# Mutating a minibinder against a cyclophilin TM1367-like domain

The target was a cyclophilin TM1367-like domain-containing protein.

Target sequence: MSTKIKIHTASTGYVEAEIIEEKNPETSKAIIDSLPFESSASTWGEEVYFSIPVDVNEEKSQQEVEIGDCGYWPSGNCFCIFFGRTPASSGDKPVAASPVNVFGRVLGDPKVFNKVKDGETIKVEKA

Starting binder sequence: QKKKKLKKIELIVEKAFRLGQQAMLNMIDRRLQAGEELTEEDYEEIVRGMFRMMELAIKKELRKLLQ

Backbone model:
């Protein structure tokens, strides 16, 4: 059974995502246990990221990810949402600036996050 | 006491700068190895990412120090 979360900004409304526990189980558990949280969104190409109250180590991290992935960046305690090319990408796949622990996937069209602006309030809670 | 705390801050900042430098150079190298010709805008976005990474890493470590 997978945990579903909902992500909210004024620009996107509610967007559902699914926690994928088997990839990075310690990260996934820590994220679930810390819900709900609220932060200020930042953008970087087709990536939205924001600080969260989760402090876990690098797990089975990766730098190249898939469109729709939610990743946790240990060095900055950030929840990252990847929906296309970043400035680190050399092709069409998202590339994180440094390795992230993938812990989830946006349900539906992740390109809706193109609407998010720097500084916008972002909230995450169990669905 | 104050000199000891300042030395810890210095080490935090030095580490963050090294991580940011490595990340920036790796991002550039990755795209150049793929055969891309990077524009000024591309470099500006890579640099912005580097500084944001450094900012967040420093903030994380300073928060720990102040606890």
């Amino acid at each position: 059974m997978s945990t579903k979360i909902k992500i909210h900004t004024a620009s996107t409304g509610y967007v559902e995502a699914e926690i994928i526990e088997e990839k990075n189980p310690e990260t996934s558990k820590a994220i679930i246990d810390s819900l709900p949280f609220e932060s200020s969104a930042s953008t970087w190409g087709e990536e939205v990221y924001f600080s969260i109250p989760v402090d876990v180590n690098e797990e089975k991290s990766q730098q190249e990810v898939e469109i729709g992935d939610c990743g946790y960046w240990p060095s900055g305690n950030c929840f990252c949402i990847f929906f296309g090319r970043t400035p680190a990408s050399s092709g069409d796949k998202p590339v994180a600036a440094s390795p992230v622990n993938v812990f989830g996937r946006v349900l539906g069209d992740p390109k809706v996050f193109n609407k998010v602006k720097d500084g916008e309030t972002i909230k995450v809670e169990k669905a | 006491q104050k000199k000891k705390k300042l030395k810890k801050i210095e080490l935090i900042v030095e580490k963050a700068f090294r991580l940011g430098q490595q990340a920036m150079l790796n991002m550039i190298d990755r795209r150049l190895q793929a055969g891309e010709e990077l524009t000024e805008e591309d470099y500006e976005e890579i640099v912005r990412g580097m500084f944001r990474m450094m900012e967040l890493a420093i903030k994380k470590e300073l928060r720990k120090l102040l606890q």

All structures and effects on binding described here were computed, not measured.

## Step 1: R31K+L56P

Basically, R31K+L56P pushed predicted binding downward, and the starting design remained the baseline. Neither design could be placed reliably on the target, so contacts offered no explanation. K31 kept its positive charge in binder helix 1, but proline may have disrupted helix 2.

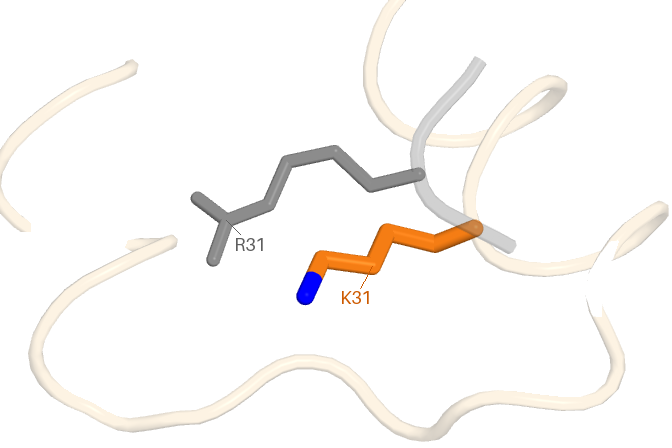
R31K, with the old binder laid onto the new pose, the old side chain gray and the new one orange; target residues, otherwise blue, are too distant to appear. Dashes in these pictures mark polar contacts in a single prediction; the text follows the consensus of the predictions, so the two can differ.

## Step 2: E36K+R63Q

Modeling suggested that, upon E36K+R63Q, the binder lost affinity for the target. The mutations reversed a charge in the binder's loop and removed one from helix 2. Without a dependable pose, the cause remained unclear.

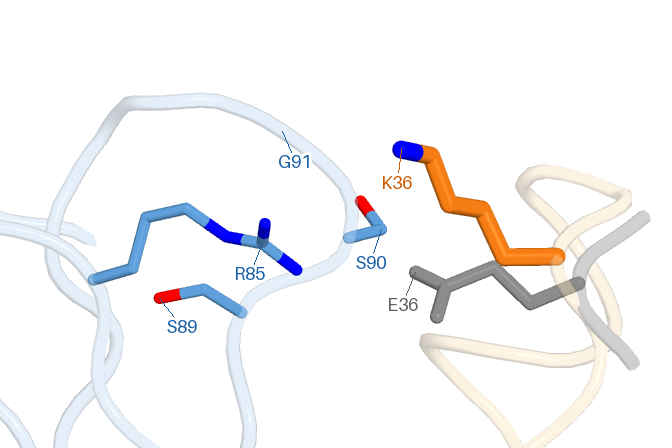
E36K with target R85, S89, S90 and G91.

## Step 3: E36S+K60H

With E36S+K60H, the modeled association seemed to deteriorate. The loop lost an acid, and helix 2 traded lysine for a shorter, mostly neutral histidine. Placement was again too uncertain to interpret.

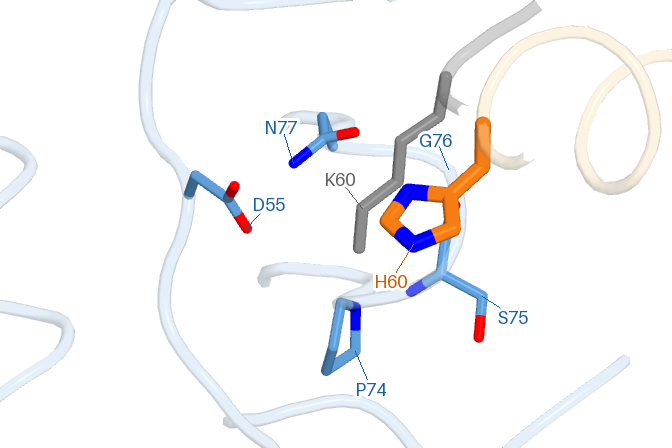
K60H with target D55, P74, S75, G76 and N77.

## Step 4: E45R+M53I

Bearing E45R+M53I, the binder was predicted to bind less strongly. Helix 2 took both a charge reversal and a stiffer, branched hydrophobic residue, but no trustworthy contacts showed which mattered.

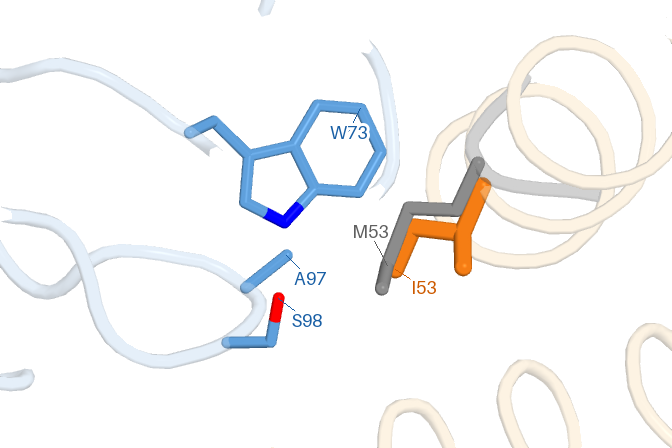
M53I with target W73, A97 and S98.

## Step 5: E45Q+K60E

The computed verdict on E45Q+K60E was reduced binding. One acid in helix 2 was neutralized and another replaced a lysine. The binding mode stayed unresolved, as did the reason.

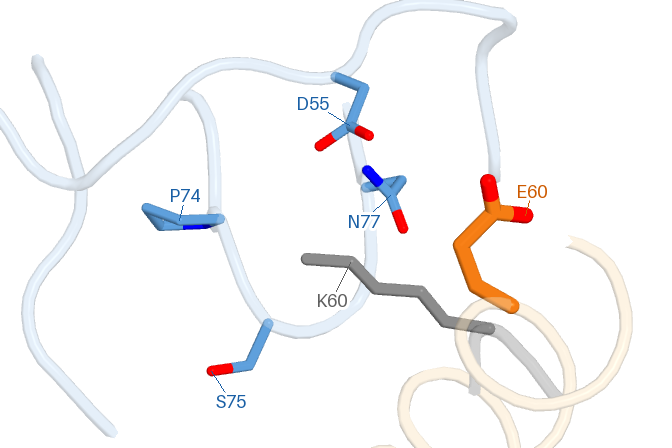
K60E with target D55, P74, S75 and N77.

## Step 6: M27L+R52Y

M27L+R52Y moved predicted binding downward, leaving the starting design as the baseline. Helix 1 gained a branched side chain and helix 2 exchanged a charge for an aromatic ring, with no reliable pose to explain the loss.

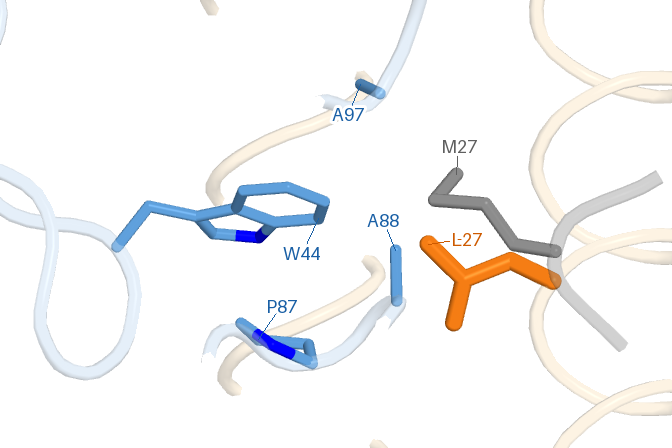
M27L with target W44, P87, A88 and A97.

## Step 7: M54Q+K60R

Upon M54Q+K60R, modeling suggested that the binder gained affinity, and this became the baseline. A well-defined pose emerged. In helix 2, R60 formed a salt bridge with target D55, hydrogen-bonded to the backbone of target P74, and lay against target P74, S75 and N77.

Arginine's broad guanidinium can serve an acid and a carbonyl together, which plausibly suited this patch. Q54, in the same helix, made no lasting target contact, though an indirect contribution could not be excluded.

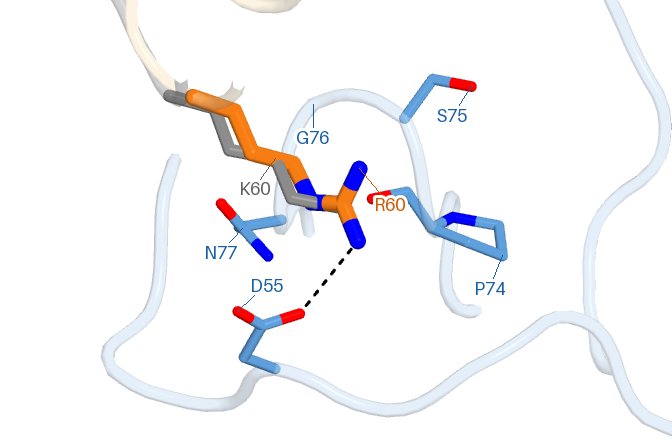
K60R with target D55, P74, S75, G76 and N77.

## Step 8: M24I+R48M

With M24I+R48M, the predicted association seemed to improve, and both mutations were kept. Position 24 in helix 1 had no stable target contact before or after. In helix 2, M48 gave up R48's salt bridge with target D118 and its hydrogen bond to the backbone of target T43. The contacts did not explain the gain.

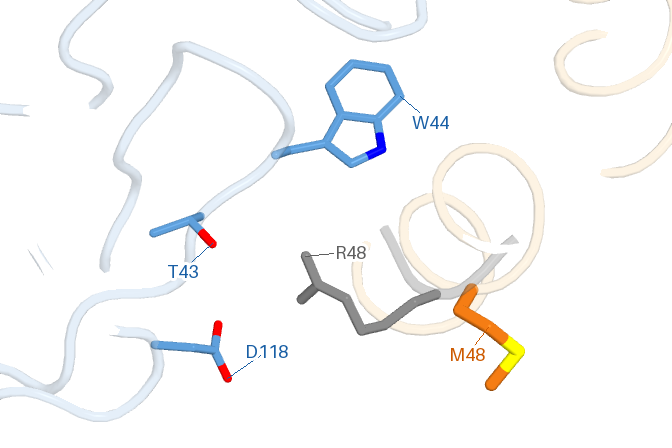
R48M with target T43, W44 and D118.

## Step 9: E45M+R60Y

Carrying E45M+R60Y, the binder was predicted to bind far less strongly, and its pose became uncertain. In the baseline, binder E45 had hydrogen-bonded through its own backbone to target W44, bonded to the backbone of target G45 and rested on target P87. Methionine lacks its carboxylate, and tyrosine could not replace R60's salt bridge to target D55. Two polar anchors on helix 2 may have weakened together.

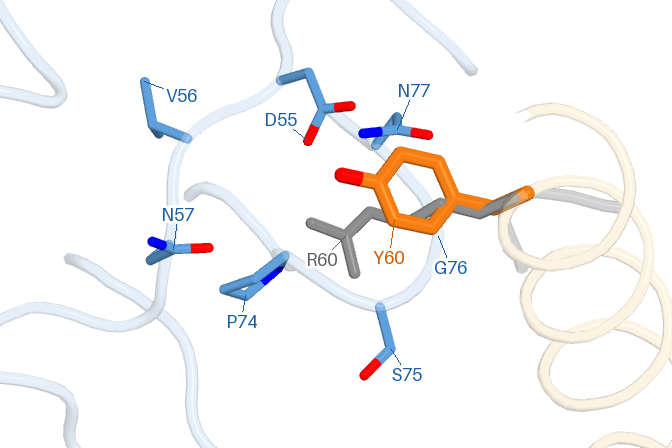
R60Y laid onto the baseline pose, with target residues including D55, P74, S75 and N77.

## Step 10: R30K+I46A

For R30K+I46A, the verdict was reduced predicted binding. In helix 1, R30 had hydrogen-bonded to the backbone of target A88, whereas K30 only grazed target S90. In helix 2, I46 had leaned on target P87, whereas A46 just brushed target W44 and P87.

Binder M50 gained packing against target W44, and binder R52 lost it against target Y49. Shortening either mutated side chain could have loosened the fit.

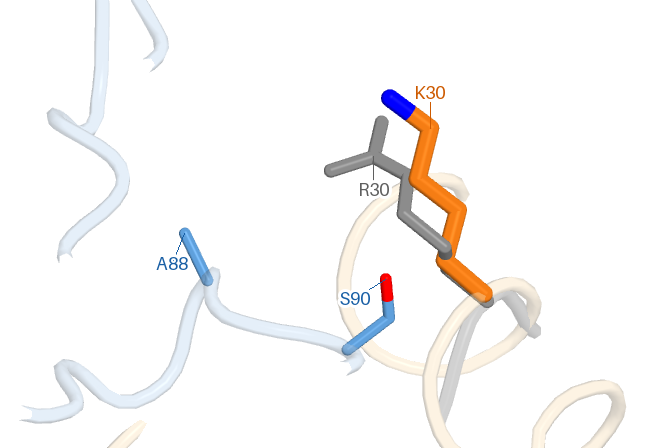
R30K with target A88 and S90.

## Step 11: M50I+E61D

Basically, M50I+E61D pushed predicted binding upward, and both helix 2 mutations entered the baseline. M50 had only skimmed target W44 and A97, while I50 settled against W44, a plausible match of branched hydrocarbon to indole ring.

Position 61 had no persistent target contact either way. However, binder K64 gained a salt bridge with target D55, while binder R52 lost its packing on target Y49, so the benefit could not be assigned to I50 alone.

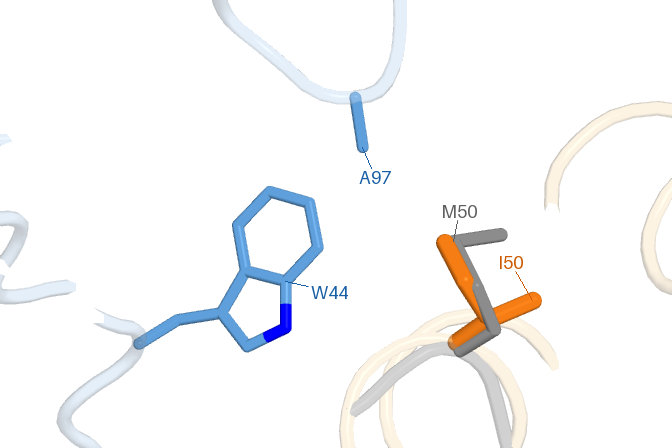
M50I with target W44 and A97.

## Step 12: A34Q+E45D

Modeling suggested that A34Q+E45D cost the binder affinity. In helix 1, Q34 turned a marginal contact with target S90 into packing and a hydrogen bond. Binder D45 kept the contacts with target W44 and P87 but lost the bond to the backbone of target G45. Aspartate, one carbon shorter than glutamate, probably lacked the reach.

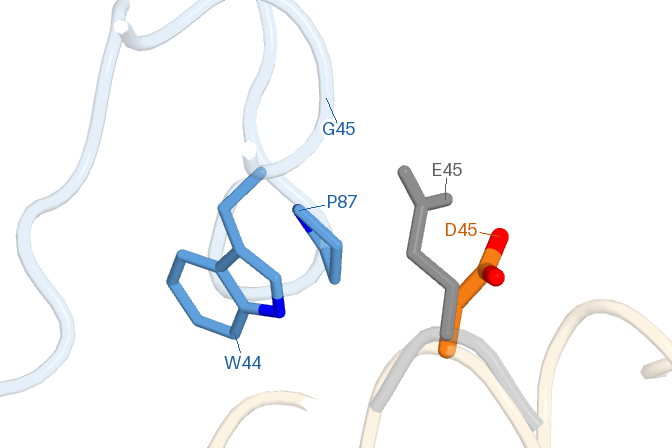
E45D with target W44, G45 and P87.

## Step 13: G49L+A57E

With G49L+A57E, the modeled association seemed to deteriorate sharply, leaving no reliable pose. In helix 2, G49 had lightly touched target W44 and Y49, and A57 had sat against target S75. Added bulk at either position, or the new charge, may have prevented the helix from approaching closely.

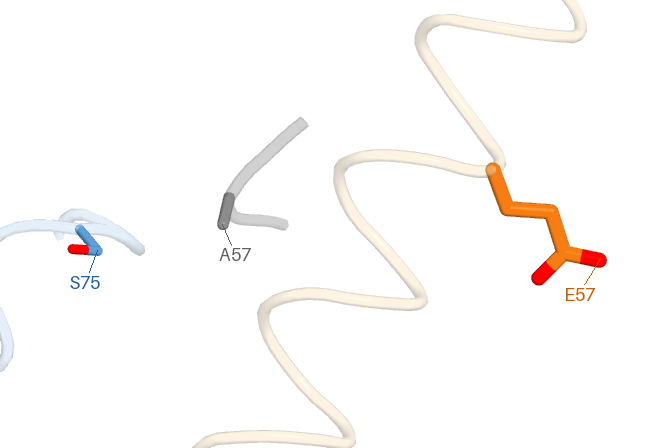
A57E laid onto the baseline pose, with target S75.

## Step 14: D29N+E45D

Bearing D29N+E45D, the binder was expected to bind less strongly. Position 29 in helix 1 held no steady contact in either form. Binder D45 again retained target W44 and P87 but lost the hydrogen bond to target G45. The repeat strengthened the case against the shorter acid, although E45D was never tested alone.

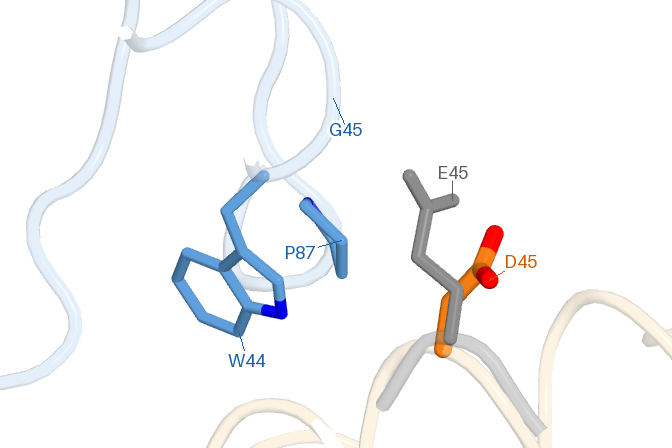
E45D beside target W44, G45 and P87.

## Step 15: A34Q+R60Q

The computed verdict on A34Q+R60Q was weaker binding. This time binder Q34, like alanine, scarcely reached target S90. Binder Q60 lay against target G76 and N77 and hydrogen-bonded to N77, but lacked arginine's bonds to target D55 and P74.

Also lost were binder E36's salt bridge with target R85 and binder R63's hydrogen bond to target N77. A neutral amide appeared an incomplete substitute for arginine.

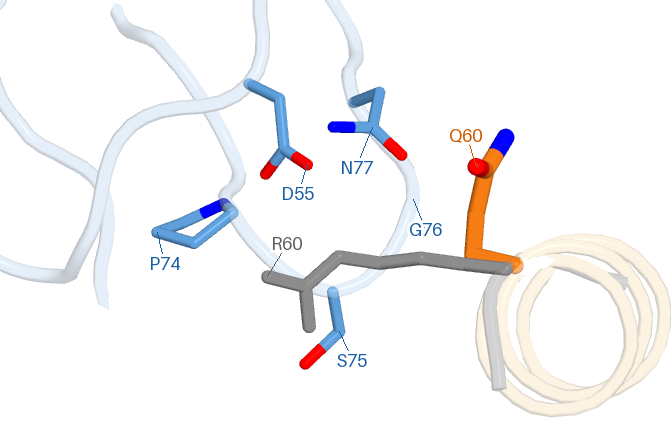
R60Q with target D55, P74, S75, G76 and N77.

## Step 16: E45H+M53E

E45H+M53E drove predicted binding steeply downward, and the binder could no longer be placed with confidence. Its M53 had nestled among target W44, Y49, W73 and A97, where burying a carboxylate would probably be costly. Histidine may also have disturbed binder E45's hydrogen bonds.

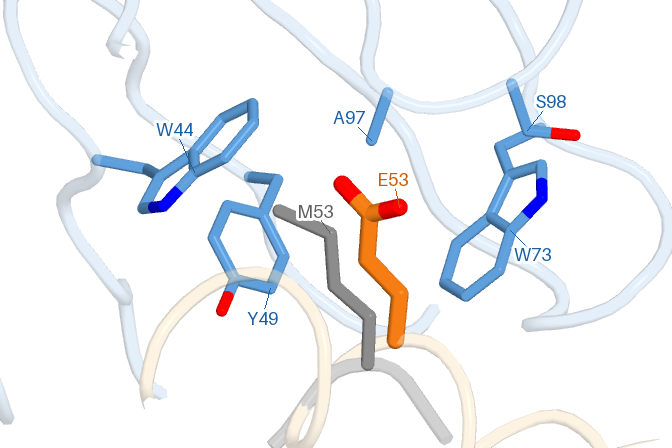
M53E laid onto the baseline pose, with target W44, Y49, W73, A97 and S98.

## Step 17: A34E+R60F

Upon A34E+R60F, modeling suggested a large loss of affinity and gave no dependable pose. Binder A34 had had only a glancing contact with target S90 to lose. Phenylalanine could supply neither R60's charge nor its hydrogen bonds, making it the likelier cause, though the added acid could have contributed.

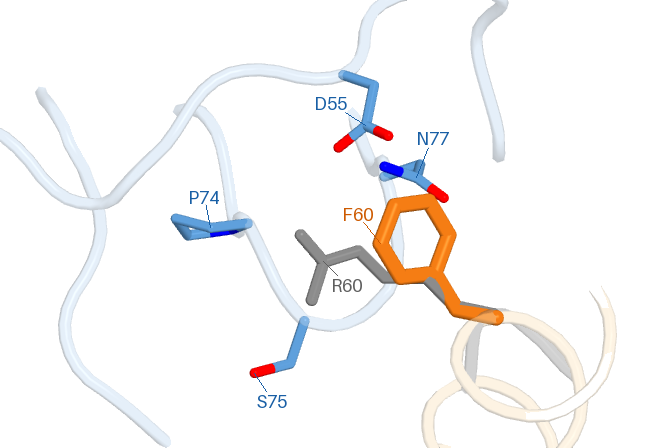
R60F laid onto the baseline pose, with target D55, P74, S75 and N77.

## Step 18: I46L+R60Y

With I46L+R60Y, the predicted association seemed to worsen greatly, and placement became unreliable. Binder I46 had only brushed target W44 and P87 in this baseline, and leucine was a conservative replacement. As in steps 9 and 17, an aromatic residue removed R60's link to target D55, the more probable source of the damage.

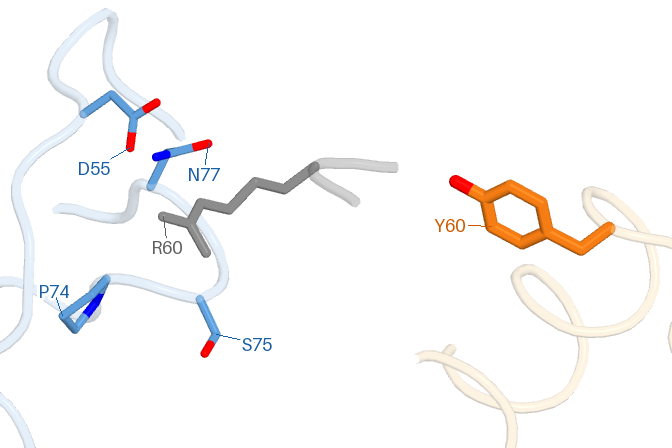
R60Y laid onto the baseline pose, with target D55, P74, S75 and N77.

## Step 19: M27A+E36D

Bearing M27A+E36D, the binder was predicted to bind more strongly, and both mutations were kept. In helix 1, A27 retained methionine's packing against target A88 but not W44. In the loop, D36 rested on target S90 in place of E36's salt bridge with target R85.

Binder N26 gained a hydrogen bond to target Q63, and binder R30 gained a salt bridge with target E64 and packing against target V95. Meanwhile, binder E45 lost its bond to target G45, and binder L56 its packing on target W73. The smaller side chains may have let helix 1 settle differently, outweighing these losses.

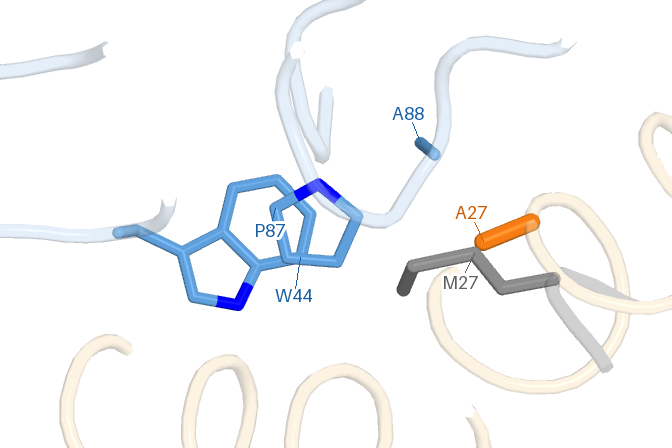
M27A with target W44, P87 and A88.

## The resulting design

The best design came from step 19 and carried M24I+M27A+E36D+R48M+M50I+M54Q+K60R+E61D. Its predicted binding was far better than the starting design's, and its interface was modeled with confidence.

Final binder sequence: QKKKKLKKIELIVEKAFRLGQQAILNAIDRRLQAGDELTEEDYEEIVMGIFRMQELAIKRDLRKLLQ

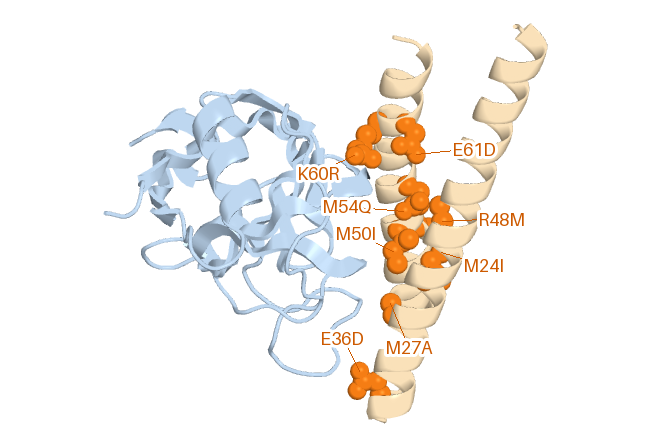
The final complex, with the target pale blue, the binder pale orange and side chains that differ from the start as orange spheres.

## What the predictions favored

Along binder helix 2, the predictions favored hydrophobic side chains facing the target's aromatic patch: I50 on target W44 and A97, M53 among target W44, Y49, W73 and A97, and L56 on target Y49. Basic residues flanked them, with binder R60 and K64 pairing with target D55, R63 bonding to target N77, and R52 pairing with target D118. Arginine appeared the best residue tried at binder position 60. Glutamate appeared best at 45, beside target W44 and P87, although its bond to target G45 proved dispensable.

On helix 1 and the loop, the favored design set small A27 against target A88 and D36 against target S90. Polar side chains did the reaching: binder N26 to target Q63, R30 to target E64, and R31 to the backbone of target P87 and S89, despite the like charge of target R85 nearby.

The predictions argued most strongly against aromatics at binder position 60, an acid at 53, and enlarging G49 and A57, and less strongly against shortening R30, E45 or I46. Because mutations always came in pairs, each single-position preference remained an inference.